The target is a molybdenum cofactor biosynthesis protein from Chloroflexota, or possibly one domain of it. Its site consists mainly of an exposed strand, a neighbouring helix and the adjoining loops. All structures and binding outcomes here are computed predictions rather than measurements.

The target's sequence: MKIMKNNKNLYYSIITSSDRCAAGDMHDKSGELIEKIMKSSKFSLHSRVILPDEFSLLENQLIEFFDDERISLILTTGGTGLSKRDVIPEVTEKLIERKIPGISEIMRIESYKNNKMSILSRSVSGVKNNTLIINLPGSPNAIQENLNILISSIEHAVEIIMDSHTGNHPQ

The starting design, an 82-residue minibinder: DEYEALLRRLRAILERLLAYLRRRYGVIFFFPDDLDDEEDVIAAFRRIVRVFRNDDSAPFARLVREFRAVAREARRARRRRR

Predicted starting complex, target first:
Amino acid sequence: MKIMKNNKNLYYSIITSSDRCAAGDMHDKSGELIEKIMKSSKFSLHSRVILPDEFSLLENQLIEFFDDERISLILTTGGTGLSKRDVIPEVTEKLIERKIPGISEIMRIESYKNNKMSILSRSVSGVKNNTLIINLPGSPNAIQENLNILISSIEHAVEIIMDSHTGNHPQ
Amino acid sequence: DEYEALLRRLRAILERLLAYLRRRYGVIFFFPDDLDDEEDVIAAFRRIVRVFRNDDSAPFARLVREFRAVAREARRARRRRR
């Protein structure tokens, strides 16, 4: 199936930020799980990328996704912890125009029920152009929990963003 | 025919770019759909080059130059097939 087969479909992209996955030392279970869960959503996958924890590469890749008018949603996994190499929140904050703190807040609160270390997550969510970005946690269990909670809200948020950007003009 | 040979060359250069980037940076790209025509391959190549625009190595520069030359020929050959 071609990437551009149906221009009216909603598209999303996945970035995994992980030195170990990029080096081939770890399988990207989290990125694969996101793709699997999202098959039940309104979104079709545009592309998935594994990148090392390098600020400039992550920034450049996010800019390309934000500049692609077909991509309405970017999901990141990894890079939200306390390591000096965990830079996804800072890259995200640099690029977004509007923050949506409630998405990140509910993810931390709900994940805390099963893992108290969830309060250490530096996850960010926001909007640039027509595109919603959400920093998901790195672990497969947390991804499953968070996407189960969020998918309907993500779909609705993208609809609002798309209507606002197109002007929602009467015909 | 000429166009199909050029398209195969574009795909081969893209694969070489991806292999270079994997060795140099560890980057892995997954595309869910095949890149069927020269426009698909060119768009993918250009996006990737913009992500790695700070790479000043000779191998990267050679891949970009080779791709651009073949892309120009492929677009001309496409127009001739009409």
């Amino acid at each position: 199936m071609k990437i551009m087969k149906n221009n009216k479909n909603l598209y999303y992209s996945i970035i995994t930020s992980s030195d170990r996955c990029a080096a081939g030392d770890m399988h990207d279970k989290s990125g694969e799980l996101i793709e699997k869960i999202m098959k039940s959503s309104k979104f079709s996958l545009h592309s998935r990328v594994i990148l090392p924890d390098e600020f400039s590469l992550l920034e450049n890749q996010l800019i390309e996704f934000f500049d692609d008018e077909r991509i309405s949603l970017i999901l990141t996994t990894g890079g939200t912890g306390l390591s000096k190499r965990d830079v996804i929140p800072e890259v995200t904050e640099k690029l977004i125009e509007r923050k949506i703190p409630g998405i990140s807040e509910i993810m931390r609160i709900e994940s805390y029920k099963n893992n108290k270390m969830s309060i250490l997550s530096r996850s960010v969510s926001g909007v640039k152009n027509n595109t919603l970005i959400i920093n998901l946690p790195g672990s497969p269990n947390a991804i499953q929990e968070n996407l189960n909670i969020l998918i309907s809200s993500i779909e609705h948020a993208v609809e609002i963003i798309m209507d606002s950007h197109t002007g929602n003009h009467p015909q | 025919d000429e166009y199909e040979a050029l398209l195969r060359r574009l795909r081969a250069i893209l694969e070489r770019l991806l292999a270079y980037l994997r060795r140099r940076y560890g980057v892995i790209f997954f595309f869910p759909d095949d890149l069927d025509d020269e426009e698909d391959v060119i768009a993918a190549f250009r996006r990737i080059v913009r992500v790695f625009r700070n790479d000043d190595s000779a191998p990267f520069a050679r891949l970009v130059r080779e791709f651009r030359a073949v892309a120009r020929e492929a677009r001309r050959a496409r127009r001739r097939r009409r």

The binder's strand, Ile28 to Phe30, pairs through backbone hydrogen bonds with target Arg48 and Ile50. Its second helix meets target Leu57, Asn60, Gln61 and Glu64. Each variant is made from the current lead, initially this starting design. Residues below belong to the binder unless marked as the target's.

## Positions 36 and 52

What happens with lysine in place of Phe52, which rests on target Leu57, and glutamate in place of Asp36, which has no steady contact? Computed binding goes down. Lys52 forms a hydrogen bond with target Gln61 and a salt bridge with target Glu64, but the binder shifts and Arg47 loses its bridge to target Asp68. The new polar contacts may not repay the loss of that bridge and the hydrophobic packing.

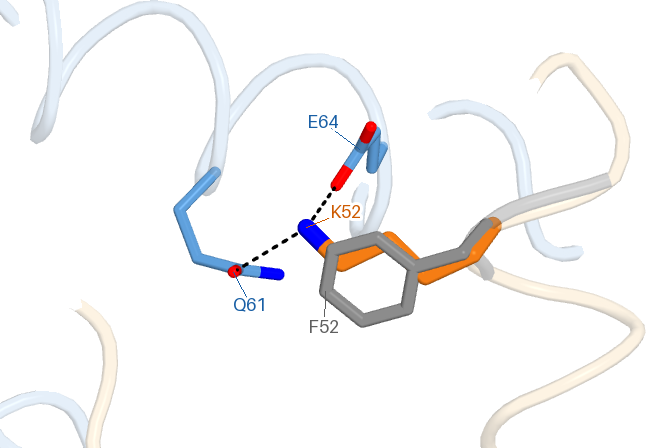
Lysine in place of Phe52 beside target Gln61 and Glu64, with the old side chain gray, the new one orange and target residues blue. These views use one predicted model apiece and draw its polar contacts as dashes; a bond that most other predictions lack is treated as absent in the text.

## Positions 30 and 33

Phe30 lies against target Arg48 and Ile50, while Asp33 has no regular partner. Does tyrosine in place of Phe30, with asparagine in place of Asp33, make a difference? Computed binding holds about level, and the current lead stays. Tyr30 keeps the same contacts, probably because the ring is preserved, and Asn33 only grazes target Leu45.

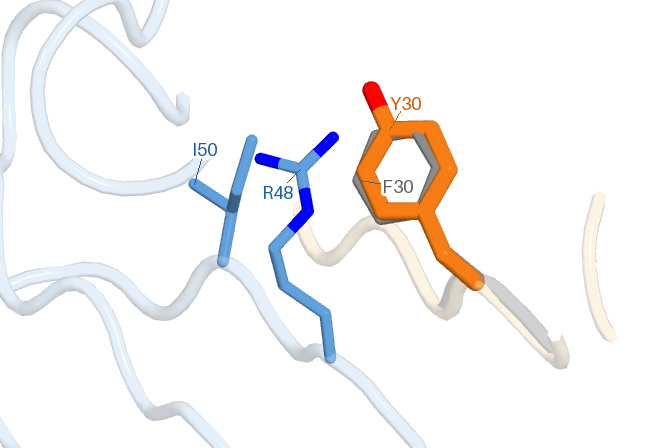
Tyrosine in place of Phe30, with target Arg48 and Ile50.

## Positions 30, 33 and 40

What if tyrosine in place of Phe30 comes with glycine in place of Asp33 and alanine in place of Asp40, removing two charges that make no lasting contact? The set is predicted to be tolerated, but is not carried forward. Tyr30 again preserves the strand contacts, and neither aspartate appears essential.

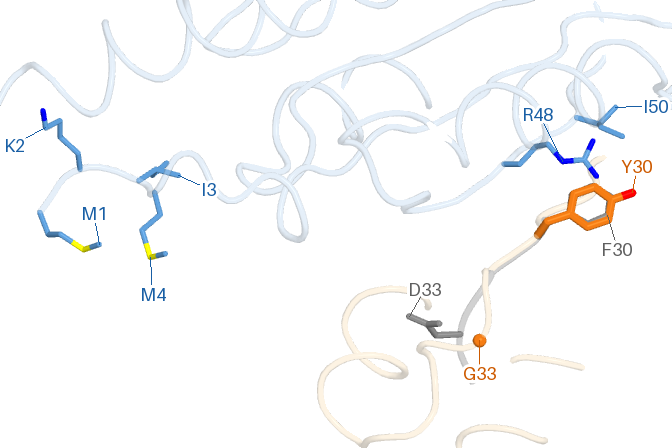
Tyrosine in place of Phe30 and glycine in place of Asp33, with target residues including Arg48 and Ile50.

## Positions 27, 50 and 51

Val27 touches target Leu51, Arg50 bridges to target Glu64, and Val51 nestles among target Asn60, Gln61 and Glu64. How does the design fare with lysine in place of Val27, tyrosine in place of Arg50 and histidine in place of Val51? Computed binding goes down sharply, and the binder cannot be placed reliably. Enlarging both valines and removing a charge could each contribute.

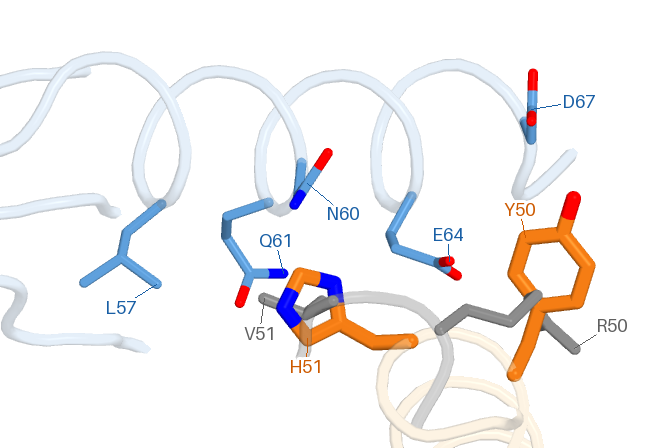
Histidine in place of Val51 and tyrosine in place of Arg50, near target Asn60, Gln61 and Glu64.

## Positions 28, 31 and 35

Ile28 pairs with target Ile50, Phe31 leans on target Ser47, and Leu35 has no steady partner. What follows from leucine in place of Ile28, proline in place of Phe31 and methionine in place of Leu35? The variant is predicted to be severely damaging. Leu28 keeps its contacts, but Pro31 scarcely reaches the target, Pro32 leaves target Leu45, and Val51 leaves target Glu64. Proline's rigid backbone may distort the loop, though its effect is not isolated.

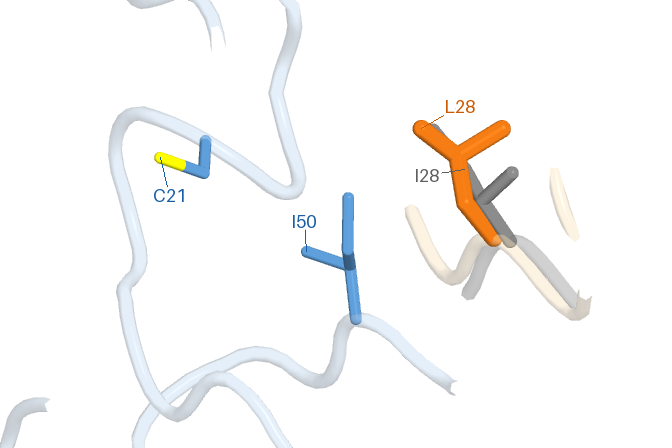
Leucine in place of Ile28, with target Cys21 and Ile50.

## Positions 30, 33 and 47

Arg47 forms a salt bridge with target Asp68, yet also sits near positively charged target Arg70. What does isoleucine in place of Arg47 do, alongside tyrosine in place of Phe30 and asparagine in place of Asp33? It sends computed binding down. Ile47 merely brushes target Gln61, and Val51 loses its packing with target Glu64. The other two edits are neutral together, which points to Ile47 and, plausibly, the missing bridge.

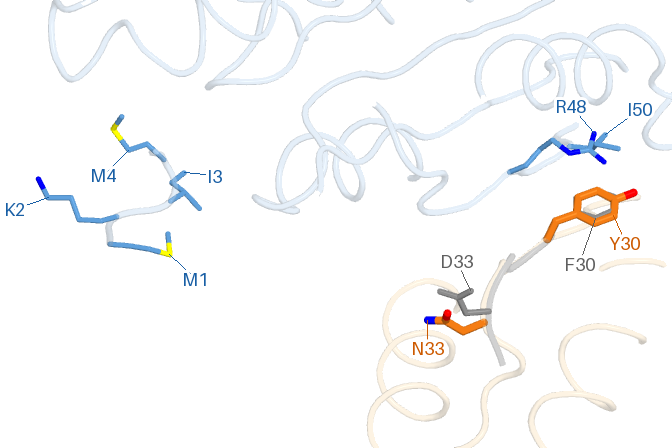
Tyrosine in place of Phe30 and asparagine in place of Asp33, with target residues including Arg48 and Ile50.

## Positions 29, 35 and 56

Phe29 sits against target Val49, whereas Leu35 and Asp56 make no lasting contact. What comes of tyrosine in place of Phe29, aspartate in place of Leu35 and glutamate in place of Asp56? Computed binding goes up, and all three edits enter the current lead. Tyr29 keeps its packing and also meets target Gln61, forming a hydrogen bond. Its hydroxyl is the likeliest explanation, although the two loop edits may contribute indirectly.

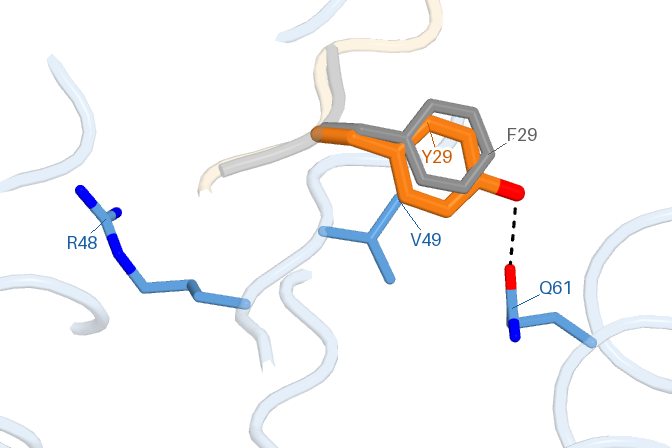
Tyrosine in place of Phe29, with target Arg48, Val49 and Gln61.

## Positions 28, 32 and 51

Ile28 pairs with the target strand, Pro32 covers target Leu45 and His46, and Val51 meets the target helix. How about leucine in place of Ile28, methionine in place of Pro32 and asparagine in place of Val51? Together they are predicted to be highly damaging, leaving no dependable model of the complex. A looser loop or a polar group at position 51 might be responsible.

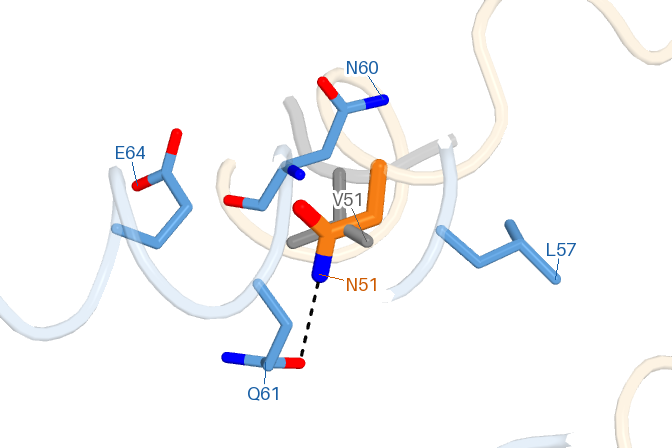
Asparagine in place of Val51, with target Leu57, Asn60, Gln61 and Glu64.

## Positions 27 and 31

Val27 and Phe31 flank the binder's strand, touching target Leu51 and Ser47 respectively. What is the effect of glutamate in place of Val27 and methionine in place of Phe31? Computed binding goes far down, and the binder's position becomes uncertain. A charge would likely sit poorly against leucine, but losing the aromatic ring may matter too.

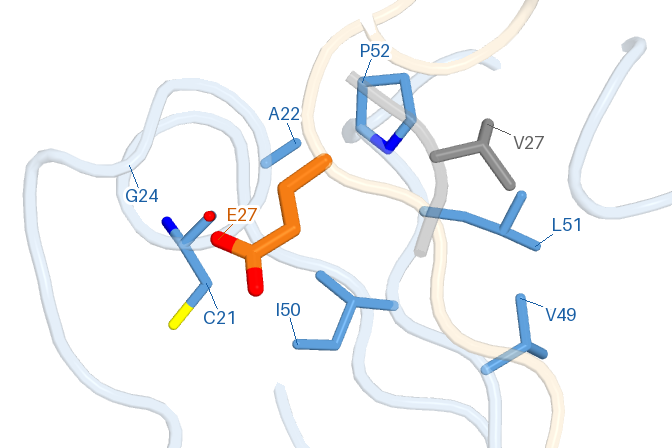
Glutamate in place of Val27, overlaid on the earlier pose near target Ile50, Leu51 and Pro52.

## Positions 25, 31 and 51

In the current lead, Tyr25 skims target Pro52 and Leu57, Phe31 meets target Ser47, and Val51 fits against the target helix. What if all stay hydrophobic, with isoleucine in place of Tyr25, valine in place of Phe31 and leucine in place of Val51? The predicted damage is large, with no trustworthy arrangement to inspect. Shape seems to matter beyond hydrophobicity, though these edits cannot be separated.

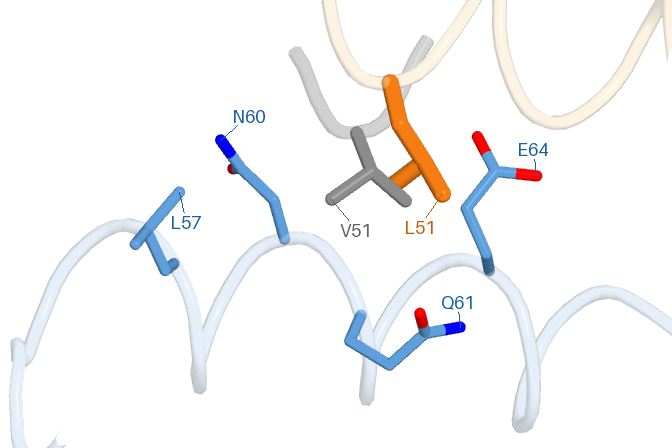
Leucine in place of Val51, with target Leu57, Asn60, Gln61 and Glu64.

## Positions 26, 30 and 51

Gly26 lightly touches target Ala22 and Ile50, while Phe30 and Val51 engage the target's strand and helix. Where do glutamine in place of Gly26, leucine in place of Phe30 and phenylalanine in place of Val51 take the design? Computed binding goes down steeply. The contacts cannot be read with confidence, so crowding by the ring at position 51 is only a possibility.

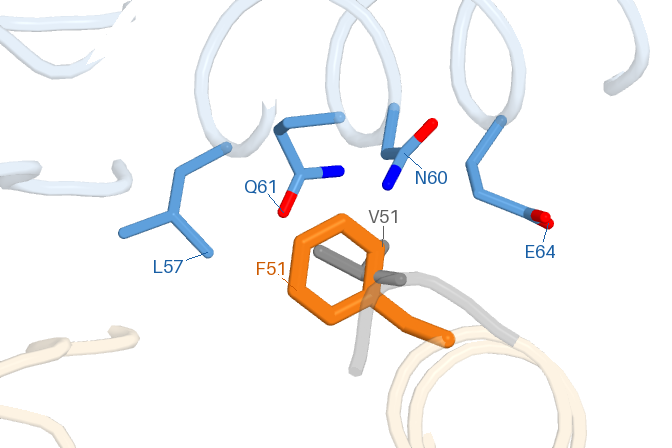
Phenylalanine in place of Val51, with target Leu57, Asn60, Gln61 and Glu64.

## Positions 25 and 26

Tyr25 and Gly26 make only glancing contacts. What happens with methionine in place of each? The pair is predicted to be damaging. Met26 gains packing against target Ala22 and Ala23, while Met25 just grazes target Pro52. The added contacts do not explain the decline; perhaps the loop depends on glycine's flexibility.

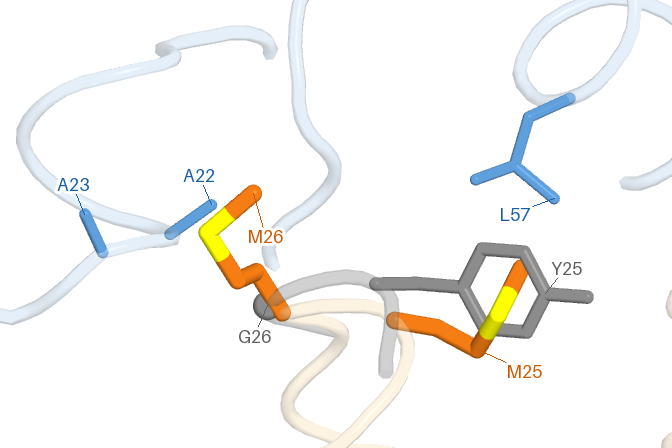
Methionine in place of both Gly26 and Tyr25, with target Ala22, Ala23 and Leu57.

## Positions 25, 34 and 51

Val51 has a backbone hydrogen bond to target Asn60, Tyr25 is peripheral, and Asp34 has no steady contact. What do methionine in place of Tyr25, asparagine in place of Asp34 and leucine in place of Val51 bring? Computed binding goes down a long way. Leu51 still packs but lacks that bond, Arg53 loses its own bond to target Asn60, and target Leu57 meets Met25 instead of Phe52. The longer leucine may unseat the binder's helix.

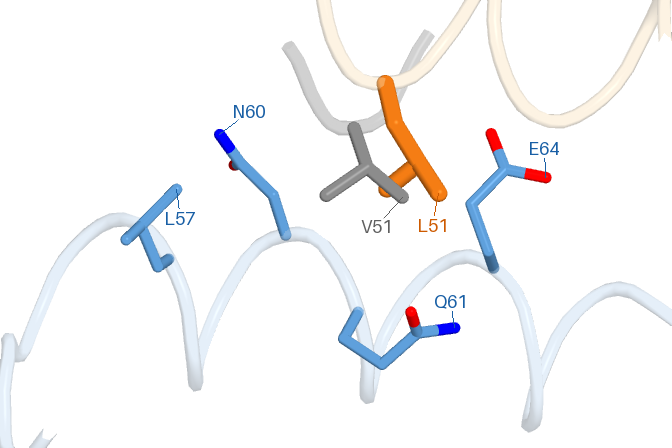
Leucine in place of Val51, beside target Leu57, Asn60, Gln61 and Glu64.

## Positions 29 and 34

Tyr29 engages target Val49 and Gln61, while Asp34 lacks a partner. What results from phenylalanine in place of both? The variant is predicted to be damaging. Phe29 keeps target Val49 but loses target Gln61, and Val51 slips from target Glu64, although Arg47 gains a hydrogen bond to target His46. This supports a role for the tyrosine hydroxyl, without excluding an indirect effect of Phe34.

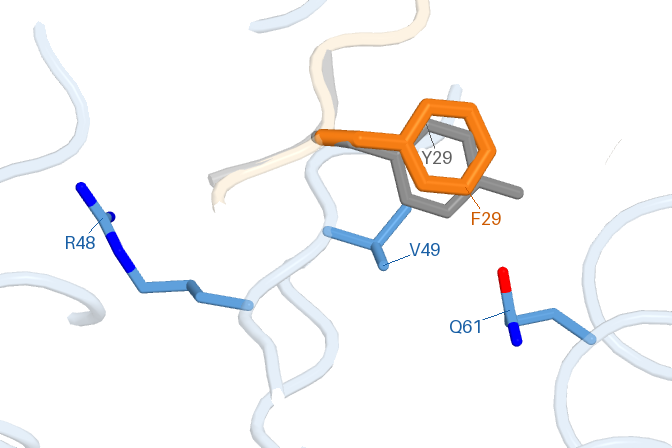
Phenylalanine in place of Tyr29, with target Arg48, Val49 and Gln61.

## Positions 30, 47 and 53

Arg47 pairs with target Asp68, Arg53 bonds to target Asn60, and Phe30 lies on the target strand. What about glutamate in place of Arg47, glycine in place of Arg53 and tyrosine in place of Phe30? Computed binding goes down heavily, and no reliable complex emerges. Since Tyr30 is tolerated earlier, suspicion falls on the arginine edits: glutamate could repel target Asp68, and glycine has no side chain to bond with.

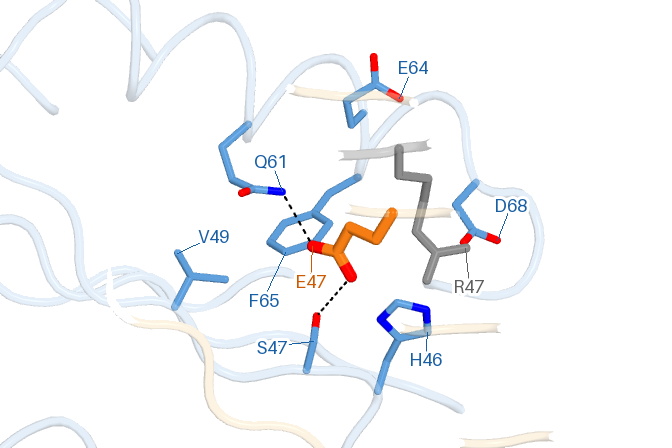
Glutamate in place of Arg47, with target residues including His46, Glu64 and Asp68.

## Positions 21 and 28

Ile28 meets target Ile50 through both packing and a backbone bond, while Leu21 makes no regular contact. How do threonine in place of Ile28 and alanine in place of Leu21 fare? They are predicted to be advantageous, and both join the current lead. Thr28 retains the backbone bond but loses the packing, and Ala21 gains no partner, so the contacts do not explain the improvement. Threonine's branched side chain generally suits strands, but neither edit can be credited alone.

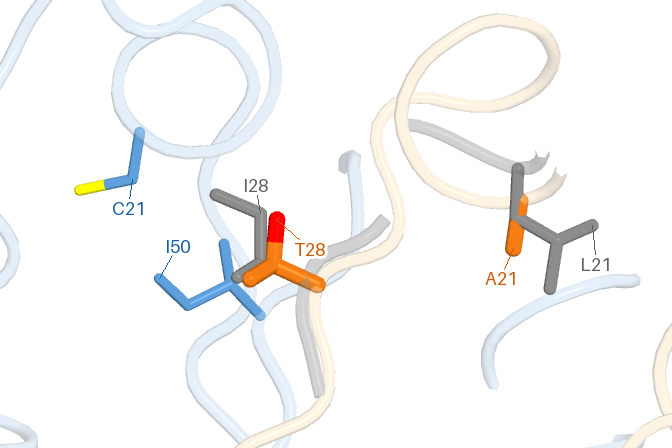
Threonine in place of Ile28 and alanine in place of Leu21, with target Cys21 and Ile50.

## Positions 26, 30 and 47

Gly26 skims the target, Phe30 covers target Arg48 and Ile50, and Arg47 bridges to target Asp68. What follows from arginine in place of Gly26, aspartate in place of Phe30 and isoleucine in place of Arg47? Computed binding goes down. Arg26 settles against target Ala22 and Ala23, but the salt bridge disappears. Asp30 keeps its backbone bond, yet loses the ring's packing and approaches negatively charged target Glu35. Those costs probably outweigh the new contacts.

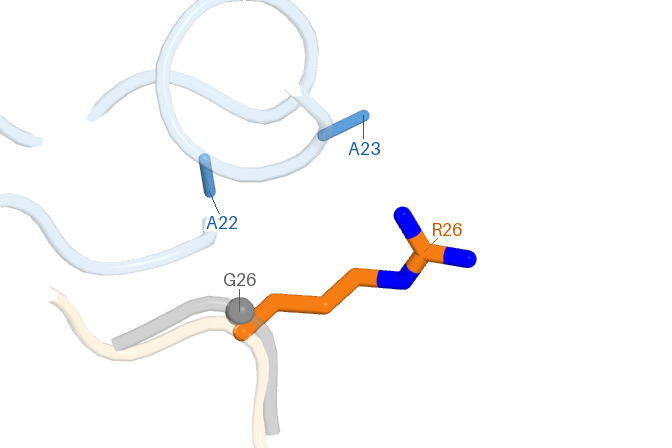
Arginine in place of Gly26, with target Ala22 and Ala23.

## What the target wants

The best design overall carries Ala21, Thr28, Tyr29, Asp35 and Glu56, and its predicted binding is far better than the starting design's.

Its sequence: DEYEALLRRLRAILERLLAYARRRYGVTYFFPDDDDDEEDVIAAFRRIVRVFRNDESAPFARLVREFRAVAREARRARRRRR

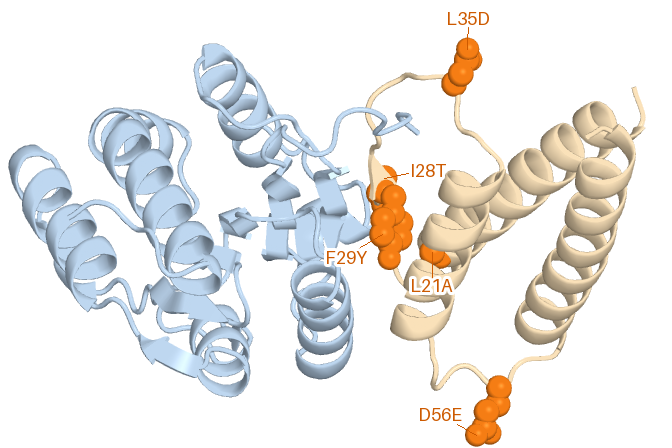
The final complex, with the target pale blue, the binder pale orange and side chains that differ from the start as orange spheres.

The predictions favor a binder strand whose backbone pairs with target Arg48 and Ile50. Threonine suits position 28, at least alongside Ala21. Tyrosine at 29 combines packing on target Val49 with a hydrogen bond to target Gln61, and position 30 takes phenylalanine or tyrosine. Around the strand, the favored designs keep Tyr25, flexible Gly26 and nonpolar Val27, Phe31 and Pro32.

Along the target helix, they keep compact Val51, aromatic Phe52 against target Leu57, and arginines at 47, 50 and 53 for target Asp68, Glu64 and Asn60 respectively. Every variant replacing Val51 is predicted to bind far worse, though each carries other edits. With the same caution, the predictions argue against charges at 27, 30 or 52, proline at 31 and large side chains at 26. The most direct comparison favors keeping the positive charge at 47.